# Tuning an antibody Fv against a Duganella anti-sigma regulatory factor

The target is an anti-sigma regulatory factor (a Ser/Thr protein kinase) from Duganella, with this sequence: MNVTLNHAVLMVAAQAAELRRAAAWLHSEAGARAVPEEDIARLDMCLHEAMANILDHSGLAAPAQIALRLQVQAQARSAVLTIADGGAPYDPTQAATPERPRTLEDTLPGGLGVVMLRGHSDQLDYAYRDGQNCLSVTVRWRAA

The binder is an antibody Fv, which starts as: VH: EVQLVESGGGLVKPGGSLKLSCTASGFTFSSYSMSWVRQTPEKRLEWVAFIFSAGSSAYYPDTVKGRFTISRDNAENTLYLQMSSLKSEDTAIYYCARAKDRGLDYWGLGTTLTVSS VL: DIQMTQSPSSLSASLGGRVTITCKASQDIDKYLAWYQHKPGKGPRLLIHYTSRLAPGIPSRFSGSGSGRDYSFSISNLEPEDVATYYCLQVLSLLSFGAGTKLELK

The two are predicted to dock like this:
Amino acid sequence: MNVTLNHAVLMVAAQAAELRRAAAWLHSEAGARAVPEEDIARLDMCLHEAMANILDHSGLAAPAQIALRLQVQAQARSAVLTIADGGAPYDPTQAATPERPRTLEDTLPGGLGVVMLRGHSDQLDYAYRDGQNCLSVTVRWRAA
Amino acid sequence: EVQLVESGGGLVKPGGSLKLSCTASGFTFSSYSMSWVRQTPEKRLEWVAFIFSAGSSAYYPDTVKGRFTISRDNAENTLYLQMSSLKSEDTAIYYCARAKDRGLDYWGLGTTLTVSS
Amino acid sequence: DIQMTQSPSSLSASLGGRVTITCKASQDIDKYLAWYQHKPGKGPRLLIHYTSRLAPGIPSRFSGSGSGRDYSFSISNLEPEDVATYYCLQVLSLLSFGAGTKLELK
């Protein structure tokens, strides 16, 4: 009998090439914990957007690391992906509001923007603690 | 100048296969997510496929899921759409588009697929 | 899936006039809506993103507004080059287009 912990962690460099490694990790670890395929896809879309936002901010400090944590609560039919970086405080959950200036949009590398976080998650939580931005993305699914 | 040039359209019988290409220039292709969008004969625009910048993941509407595959070669600045099990309702002009800033900001001129007996 | 209901399906208006096109989303899209112009033989052209922000190089006679589920797009001081089909696009949850509005001049 294989025993799978309810969580997995991965450290990646803040580089565009690391997106492939991060996505492969997410699909493998969530699949191993029986997260439904459509909910893995939702987490994957959020992962790509969250990492793109970090890459935009960490471009000034190239050696930055991104910590990924996947926690699955099989009984609650929920999964939480946490993405943490040591950059300056930046709450991507507020970027959907019009009060944030958009003067840097011409230089952003290219997803659809922070909208993928809101459109593909059931819950978003942001905190800045111990020098780190911590974004948590929750997806939930229905019993089979 | 951003340019997206689609190619590979043509006439195909129902059930057939075809691969479209889109060559990109004027921007760092590997930094952008890309999409295929089609215009039907009824002048409707329909999203067909989306792929992230690293080619790491791809997404499709239910209408084409399992029949179409988007892919990219970042070394060749080229986006692809492999289509199989083609149906008459797949007849359309197919556009390659770049995703940026809450939209698809640059589009090609399109390539036409006709699915007819 | 988010459905976009665009109206009217067609419009006819005079040079120098003003037209308004609407899109209604099946759910709140939080202003994540874009407007496109499409002419035969060309690719669609982004006019407006995030409800009201003009794309680079787009004249200020194009405008957009809205919130929640209800969005509007207007062209003022109509010119001959504005003859086209116009589409809205929501980008909150993947991508969904409105059915289009064909604009003609009288």

HC and LC mark the binder's heavy and light chains, each numbered sequentially and not by an antibody convention. All structures and binding effects here are model predictions, so experiments might show something different.

The site has two main parts. A helical face carrying target R20, D44, M45 and H48 meets CDR-H2, notably HC F52, S56, S57 and Y59. A loop around target G110 meets CDR-H1 and CDR-H3, then runs into a helix where target V115 and G119 meet the light chain. Each candidate is made from, and compared with, the current lead, which at first is the starting design.

## 1. HC S56→E and LC K31→W

In the variant with HC S56→E and LC K31→W, the predicted interaction with the target is weakened. In the lead, HC S56 rests against target R20 and hydrogen-bonds to target H48, while LC K31 has no lasting contact. Glutamate beside arginine looks attractive, but it also needs more room than serine. The candidate has no reliable pose, so crowding is only a possibility.

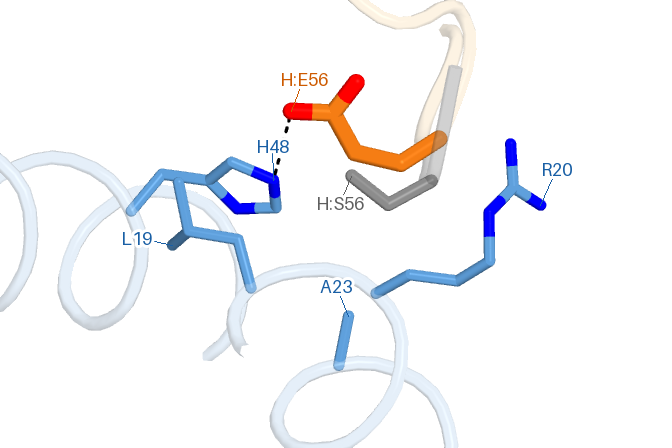
HC S56→E beside target L19, R20, A23 and H48, with the old side chain gray, the new one orange and target residues blue. Only one of the repeated predictions is pictured each time, with dashes for its possible hydrogen bonds; a bond that most other predictions lack is treated as absent in the text.

## 2. HC Y32→S and HC S56→R

With HC Y32→S and HC S56→R, the prediction is a regression from the current lead. Serine removes a CDR-H1 ring that grazes target G110, and arginine puts a long, positive side chain where HC S56 lies against target R20. Charge repulsion or the missing ring could be responsible, but the complex cannot be placed with confidence.

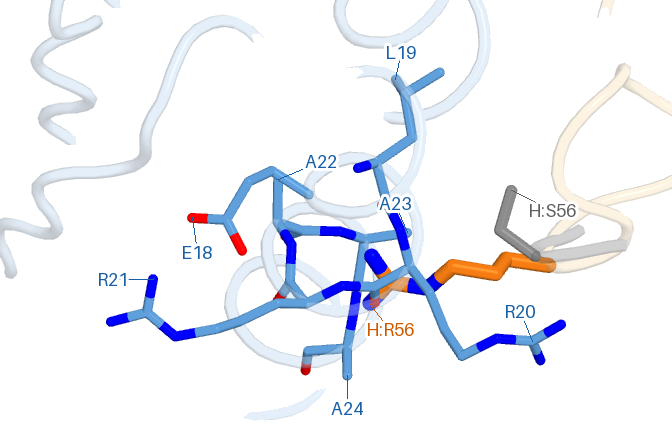
HC S56→R, laid onto the earlier design's pose, with target residues E18 through A24.

## 3. HC S33→N and HC A99→G

The variant with HC S33→N and HC A99→G is predicted to bind the target better. HC S33 has a backbone hydrogen bond to target G110, which the asparagine only brushes. In CDR-H3, glycine gives up the alanine's faint contact with target G110, G111 and L112.

The gains appear elsewhere. HC S31 and Y32 settle against target P109, and HC S56 against target H48, although HC F50 leaves target L112. The benefit may therefore lie in how neighboring residues are seated. This candidate becomes the current lead.

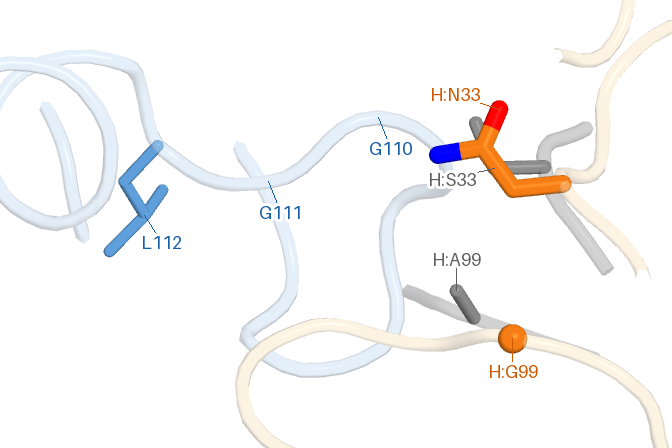
HC S33→N and HC A99→G near target G110, G111 and L112.

## 4. HC N33→V and HC S56→T

Versus the current lead, the candidate with HC N33→V and HC S56→T is expected to bind far worse. HC N33 only skims target G110, whereas HC S56 nestles among target L19, R20 and H48. Threonine keeps the hydroxyl, but its extra methyl group may not fit there. No dependable pose emerges, and the valine could share the blame.

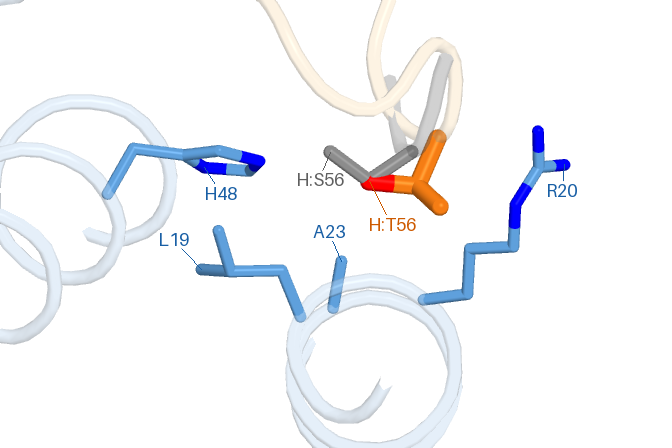
HC S56→T, laid onto the earlier design's pose, with target L19, R20, A23 and H48.

## 5. HC Y32→M and HC R102→M

Once HC Y32→M and HC R102→M are introduced, the Fv becomes a much weaker predicted binder. In the lead, HC Y32 lies against target P109 and HC R102 against target V115. Methionine offers neither a flat ring to stack on proline nor arginine's charged tip. Either loss might matter, and the new contacts cannot be assigned.

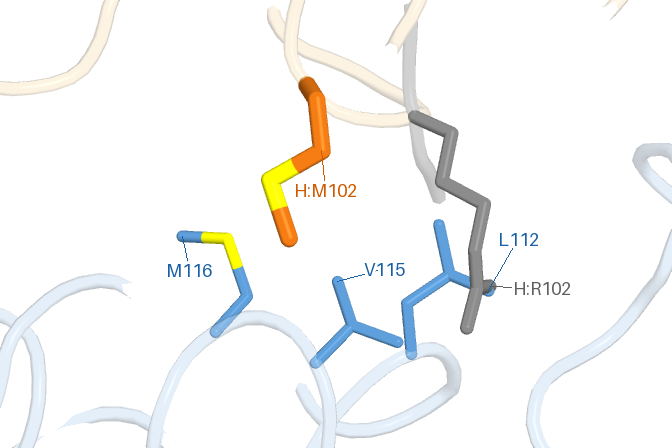
HC R102→M with target L112, V115 and M116.

## 6. LC S93→L and LC L94→S

In the variant with LC S93→L and LC L94→S, the modelled interaction is weakened. These substitutions move a leucine one place along CDR-L3. LC L94 covers target M45, but serine there makes no stable contact. The new LC L93 only grazes target G119 and H120, little more than its predecessor does. The pose shifts, and heavy-chain contacts with target H48, T107 and P109 are lost. Trading a hydrophobic contact for a glancing one plausibly contributes.

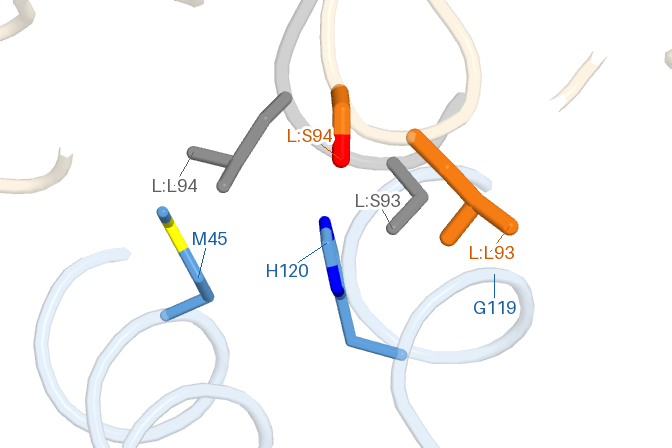
LC S93→L and LC L94→S with target M45, G119 and H120.

## 7. HC Y32→N and HC S57→G

For HC Y32→N with HC S57→G, the prediction is a large regression from the current lead. Asparagine removes the ring that meets target P109, and glycine lacks a hydroxyl to offer target D44, the hydrogen-bond partner of HC S57. Both parts of the site may suffer together, though there is no trustworthy pose to confirm it.

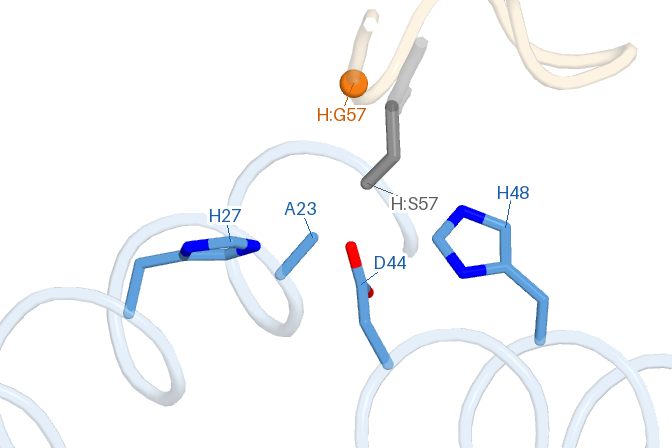
HC S57→G with target A23, H27, D44 and H48.

## 8. HC Y59→W and HC D101→Y

The variant with HC Y59→W and HC D101→Y is computed to bind far worse. HC Y59 lies across target A41, D44 and M45 and hydrogen-bonds to that aspartate. Tryptophan, larger and without a hydroxyl, may be unable to do both jobs. HC D101 only skims target L108 and G110 through L112, where tyrosine would add bulk. The candidate's placement remains uncertain.

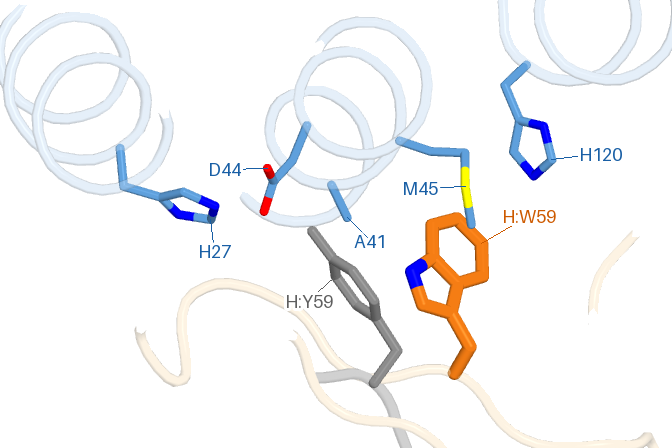
HC Y59→W with target H27, A41, D44, M45 and H120.

## 9. HC S31→F and HC R102→L

Versus the current lead, HC S31→F with HC R102→L gives far worse predicted binding. The original residues sit against target P109 and V115, respectively. Hydrophobic replacements seem suited to those partners, yet no convincing pose results. Both nonpolar replacements of HC R102 fare badly, hinting that its charge or reach matters, although neither is tested alone.

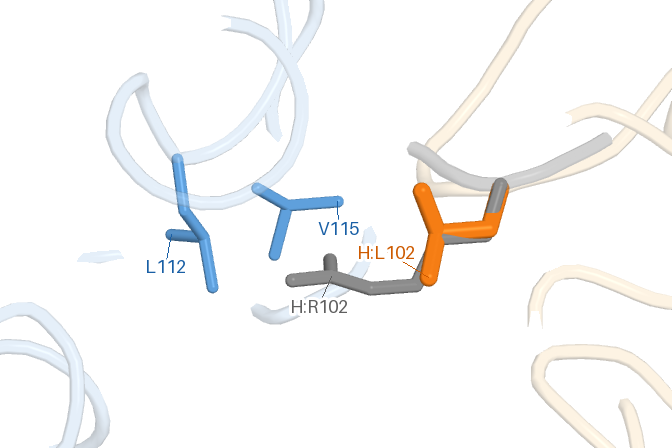
HC R102→L, laid onto the earlier design's pose, with target L112 and V115.

## 10. HC S31→K and HC Y32→W

Once HC S31→K and HC Y32→W are introduced, the Fv becomes a tighter predicted binder. Both old residues contact target P109. Now the tryptophan lies against target L108, and the lysine has no steady partner.

As the pose shifts, HC D101 meets target M116, HC R102 meets target L112, and LC Y32 hydrogen-bonds to the backbone of target V115. HC K100 loses its hydrogen bonds to target T107, and HC S56 its packing against target H48. Since serine, methionine and asparagine at HC 32 all appear in losing candidates, an aromatic ring may suit this nonpolar stretch of loop. Both substitutions join the current lead.

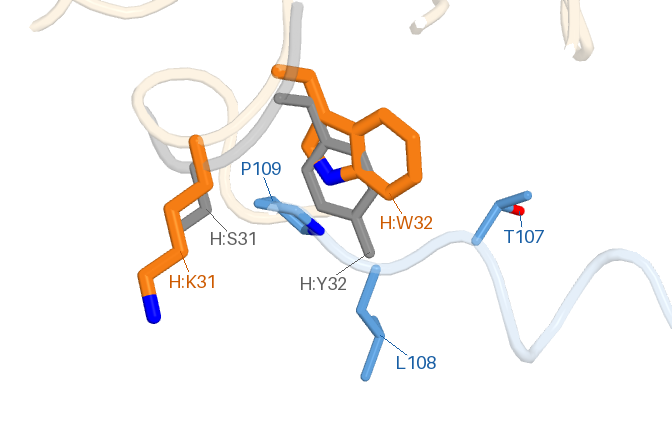
HC Y32→W and HC S31→K with target T107, L108 and P109.

## 11. HC D105→P and LC Y50→M

In the variant with HC D105→P and LC Y50→M, the predicted interaction is preserved at about the same strength. Proline reaches target L104, whereas the aspartate has no regular contact, and methionine takes over the tyrosine's place against target V115. In the shifted pose, HC K100 meets target M45, and LC Y32 trades a hydrogen bond to the backbone of target M116 for one to target G119. The new contacts bring no net gain, so the lead stays.

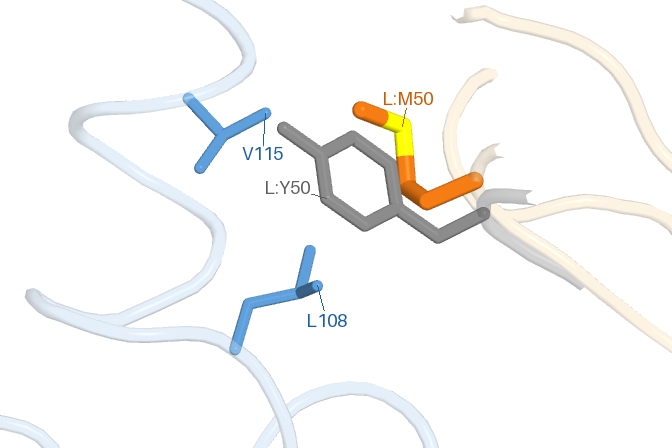
LC Y50→M with target L108 and V115.

## 12. HC S56→E and LC L54→W

With HC S56→E and LC L54→W, computed binding shows a large regression from the current lead. Glutamate keeps the serine's contacts with target L19, R20 and H48 and adds target A23. Tryptophan in CDR-L2 loses the leucine's faint touch on target R102.

The pose shifts, however, and target M45 loses HC Y59 while gaining HC K100. Accommodating a longer side chain at HC 56 may unseat CDR-H2, though the contacts do not fully explain so large a loss.

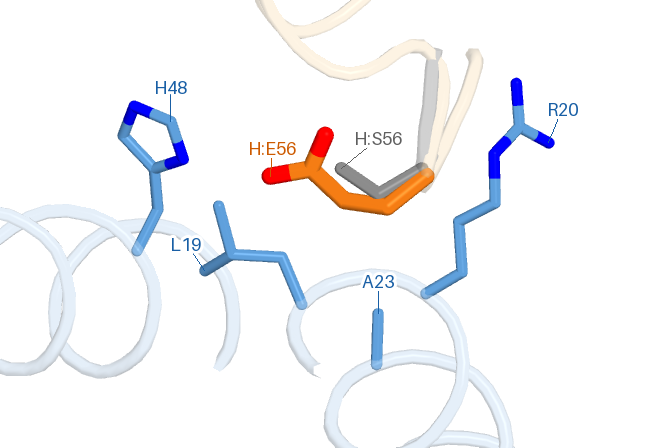
HC S56→E with target L19, R20, A23 and H48.

## 13. HC G55→D and HC K100→F

The variant with HC G55→D and HC K100→F is expected to bind far worse. HC G55 just reaches target R20, and HC K100 lies along target P109. Aspartate could pair with the arginine, but glycine often permits turns that other residues strain. A rigid phenyl ring may also fit less easily than flexible lysine. Without a reliable pose, the cause stays open.

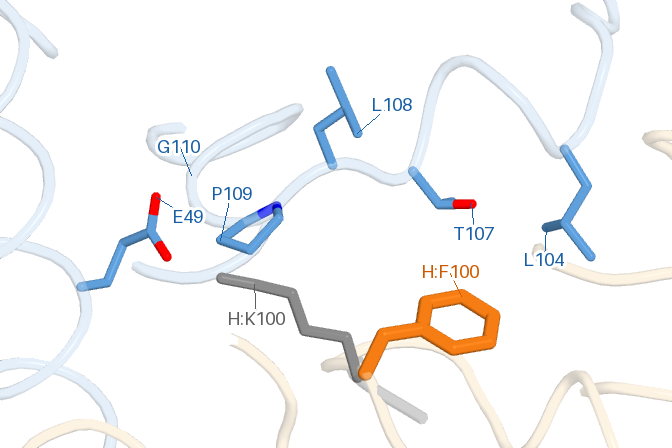
HC K100→F, laid onto the earlier design's pose, with target E49, L104 and T107 through G110.

## 14. HC Y59→W and HC D105→L

Versus the current lead, the candidate with HC Y59→W and HC D105→L is predicted to bind far worse, and its pose is unresolved. HC Y59 by now hydrogen-bonds to target H27 as well as D44, while HC D105 has no consistent contact. Suspicion falls on the tryptophan, which also appears in candidate 8, whereas candidate 11 tolerates losing the aspartate.

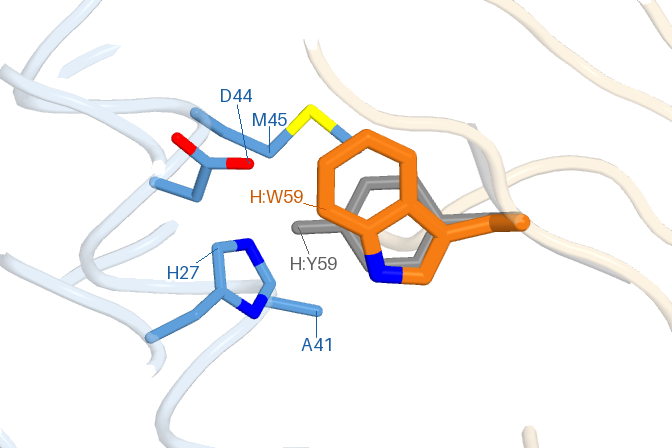
HC Y59→W, laid onto the earlier design's pose, with target H27, A41, D44 and M45.

## 15. LC Y32→R and LC L94→Y

Once LC Y32→R and LC L94→Y are introduced, the Fv is modelled as a tighter binder. Arginine in CDR-L1 keeps the tyrosine's packing on target V115 and its hydrogen bond to that residue's backbone, but drops the bond to target M116. At LC 94, a light touch on target M45 becomes a light touch on target E38 and A41. The pose shifts, and these contacts do not explain the gain. Both substitutions are carried forward.

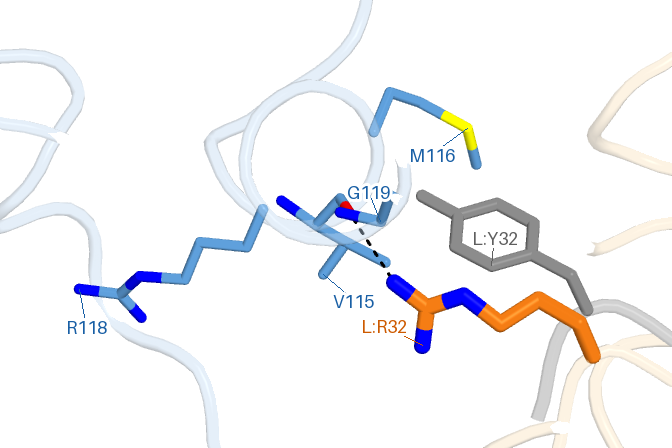
LC Y32→R with target V115, M116, R118 and G119.

## 16. LC L92→Y and LC S93→A

In the variant with LC L92→Y and LC S93→A, the predicted interaction is weakened. LC L92 fits against target G119, where the absence of a side chain allows a close approach to the helix. Tyrosine only brushes target G119 and H120, suggesting a poorer fit. Neither residue at LC 93 holds a contact, and HC Y59 loses its packing against target D44. The lead is unchanged.

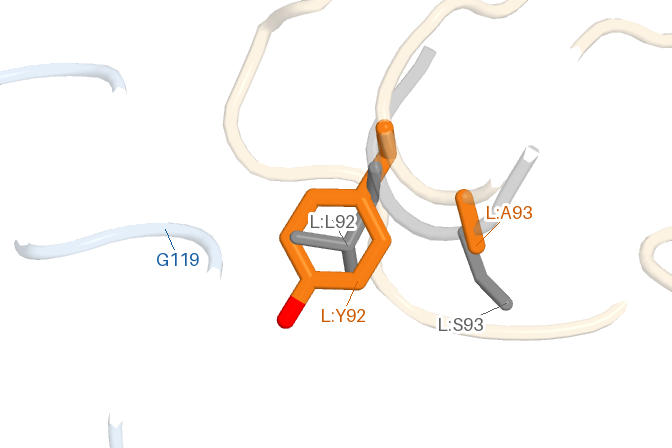
LC L92→Y and LC S93→A with target G119.

## The resulting design and what the target wants

The best design overall is candidate 15: VH: EVQLVESGGGLVKPGGSLKLSCTASGFTFSKWNMSWVRQTPEKRLEWVAFIFSAGSSAYYPDTVKGRFTISRDNAENTLYLQMSSLKSEDTAIYYCARGKDRGLDYWGLGTTLTVSS VL: DIQMTQSPSSLSASLGGRVTITCKASQDIDKRLAWYQHKPGKGPRLLIHYTSRLAPGIPSRFSGSGSGRDYSFSISNLEPEDVATYYCLQVLSYLSFGAGTKLELK

It carries HC S31→K, Y32→W, S33→N and A99→G, with LC Y32→R and L94→Y. Its predicted binding is far better than that of the start, and its interface is modelled with moderate confidence. The substitutions arrive in pairs, so none earns individual credit.

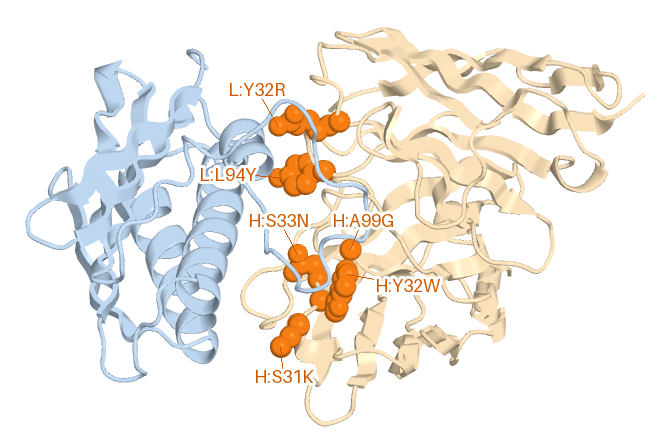
The whole final complex, with the target pale blue, the binder pale orange and side chains that differ from the start as orange spheres.

On the helical face, the predictions favor leaving CDR-H2 intact. That means aromatic HC F50 and F52 against target M45, glycine at HC 55, and small hydroxyl side chains at HC 56 and 57 for target H48 and D44. Tyrosine at HC 59 supplies both a ring and hydrogen bonds to target H27 and D44.

Along the target loop and the following helix, they favor a large aromatic at HC 32, lysine at HC 31 beside target P109, and HC N33 together with G99. CDR-H3 keeps its charged residues, with HC K100 on target M45, HC D101 at target M116 and H120, and HC R102 on target L112. The favored light chain places LC R32 and Y50 against target V115 and LC L92 against target G119, with a bulky residue at LC 94.

The predictions argue against enlarging HC S56, putting tryptophan at HC 59, removing the ring at HC 32 or making HC R102 nonpolar. Added hydrophobic bulk or a seemingly matched charge is no guarantee of better predicted binding here.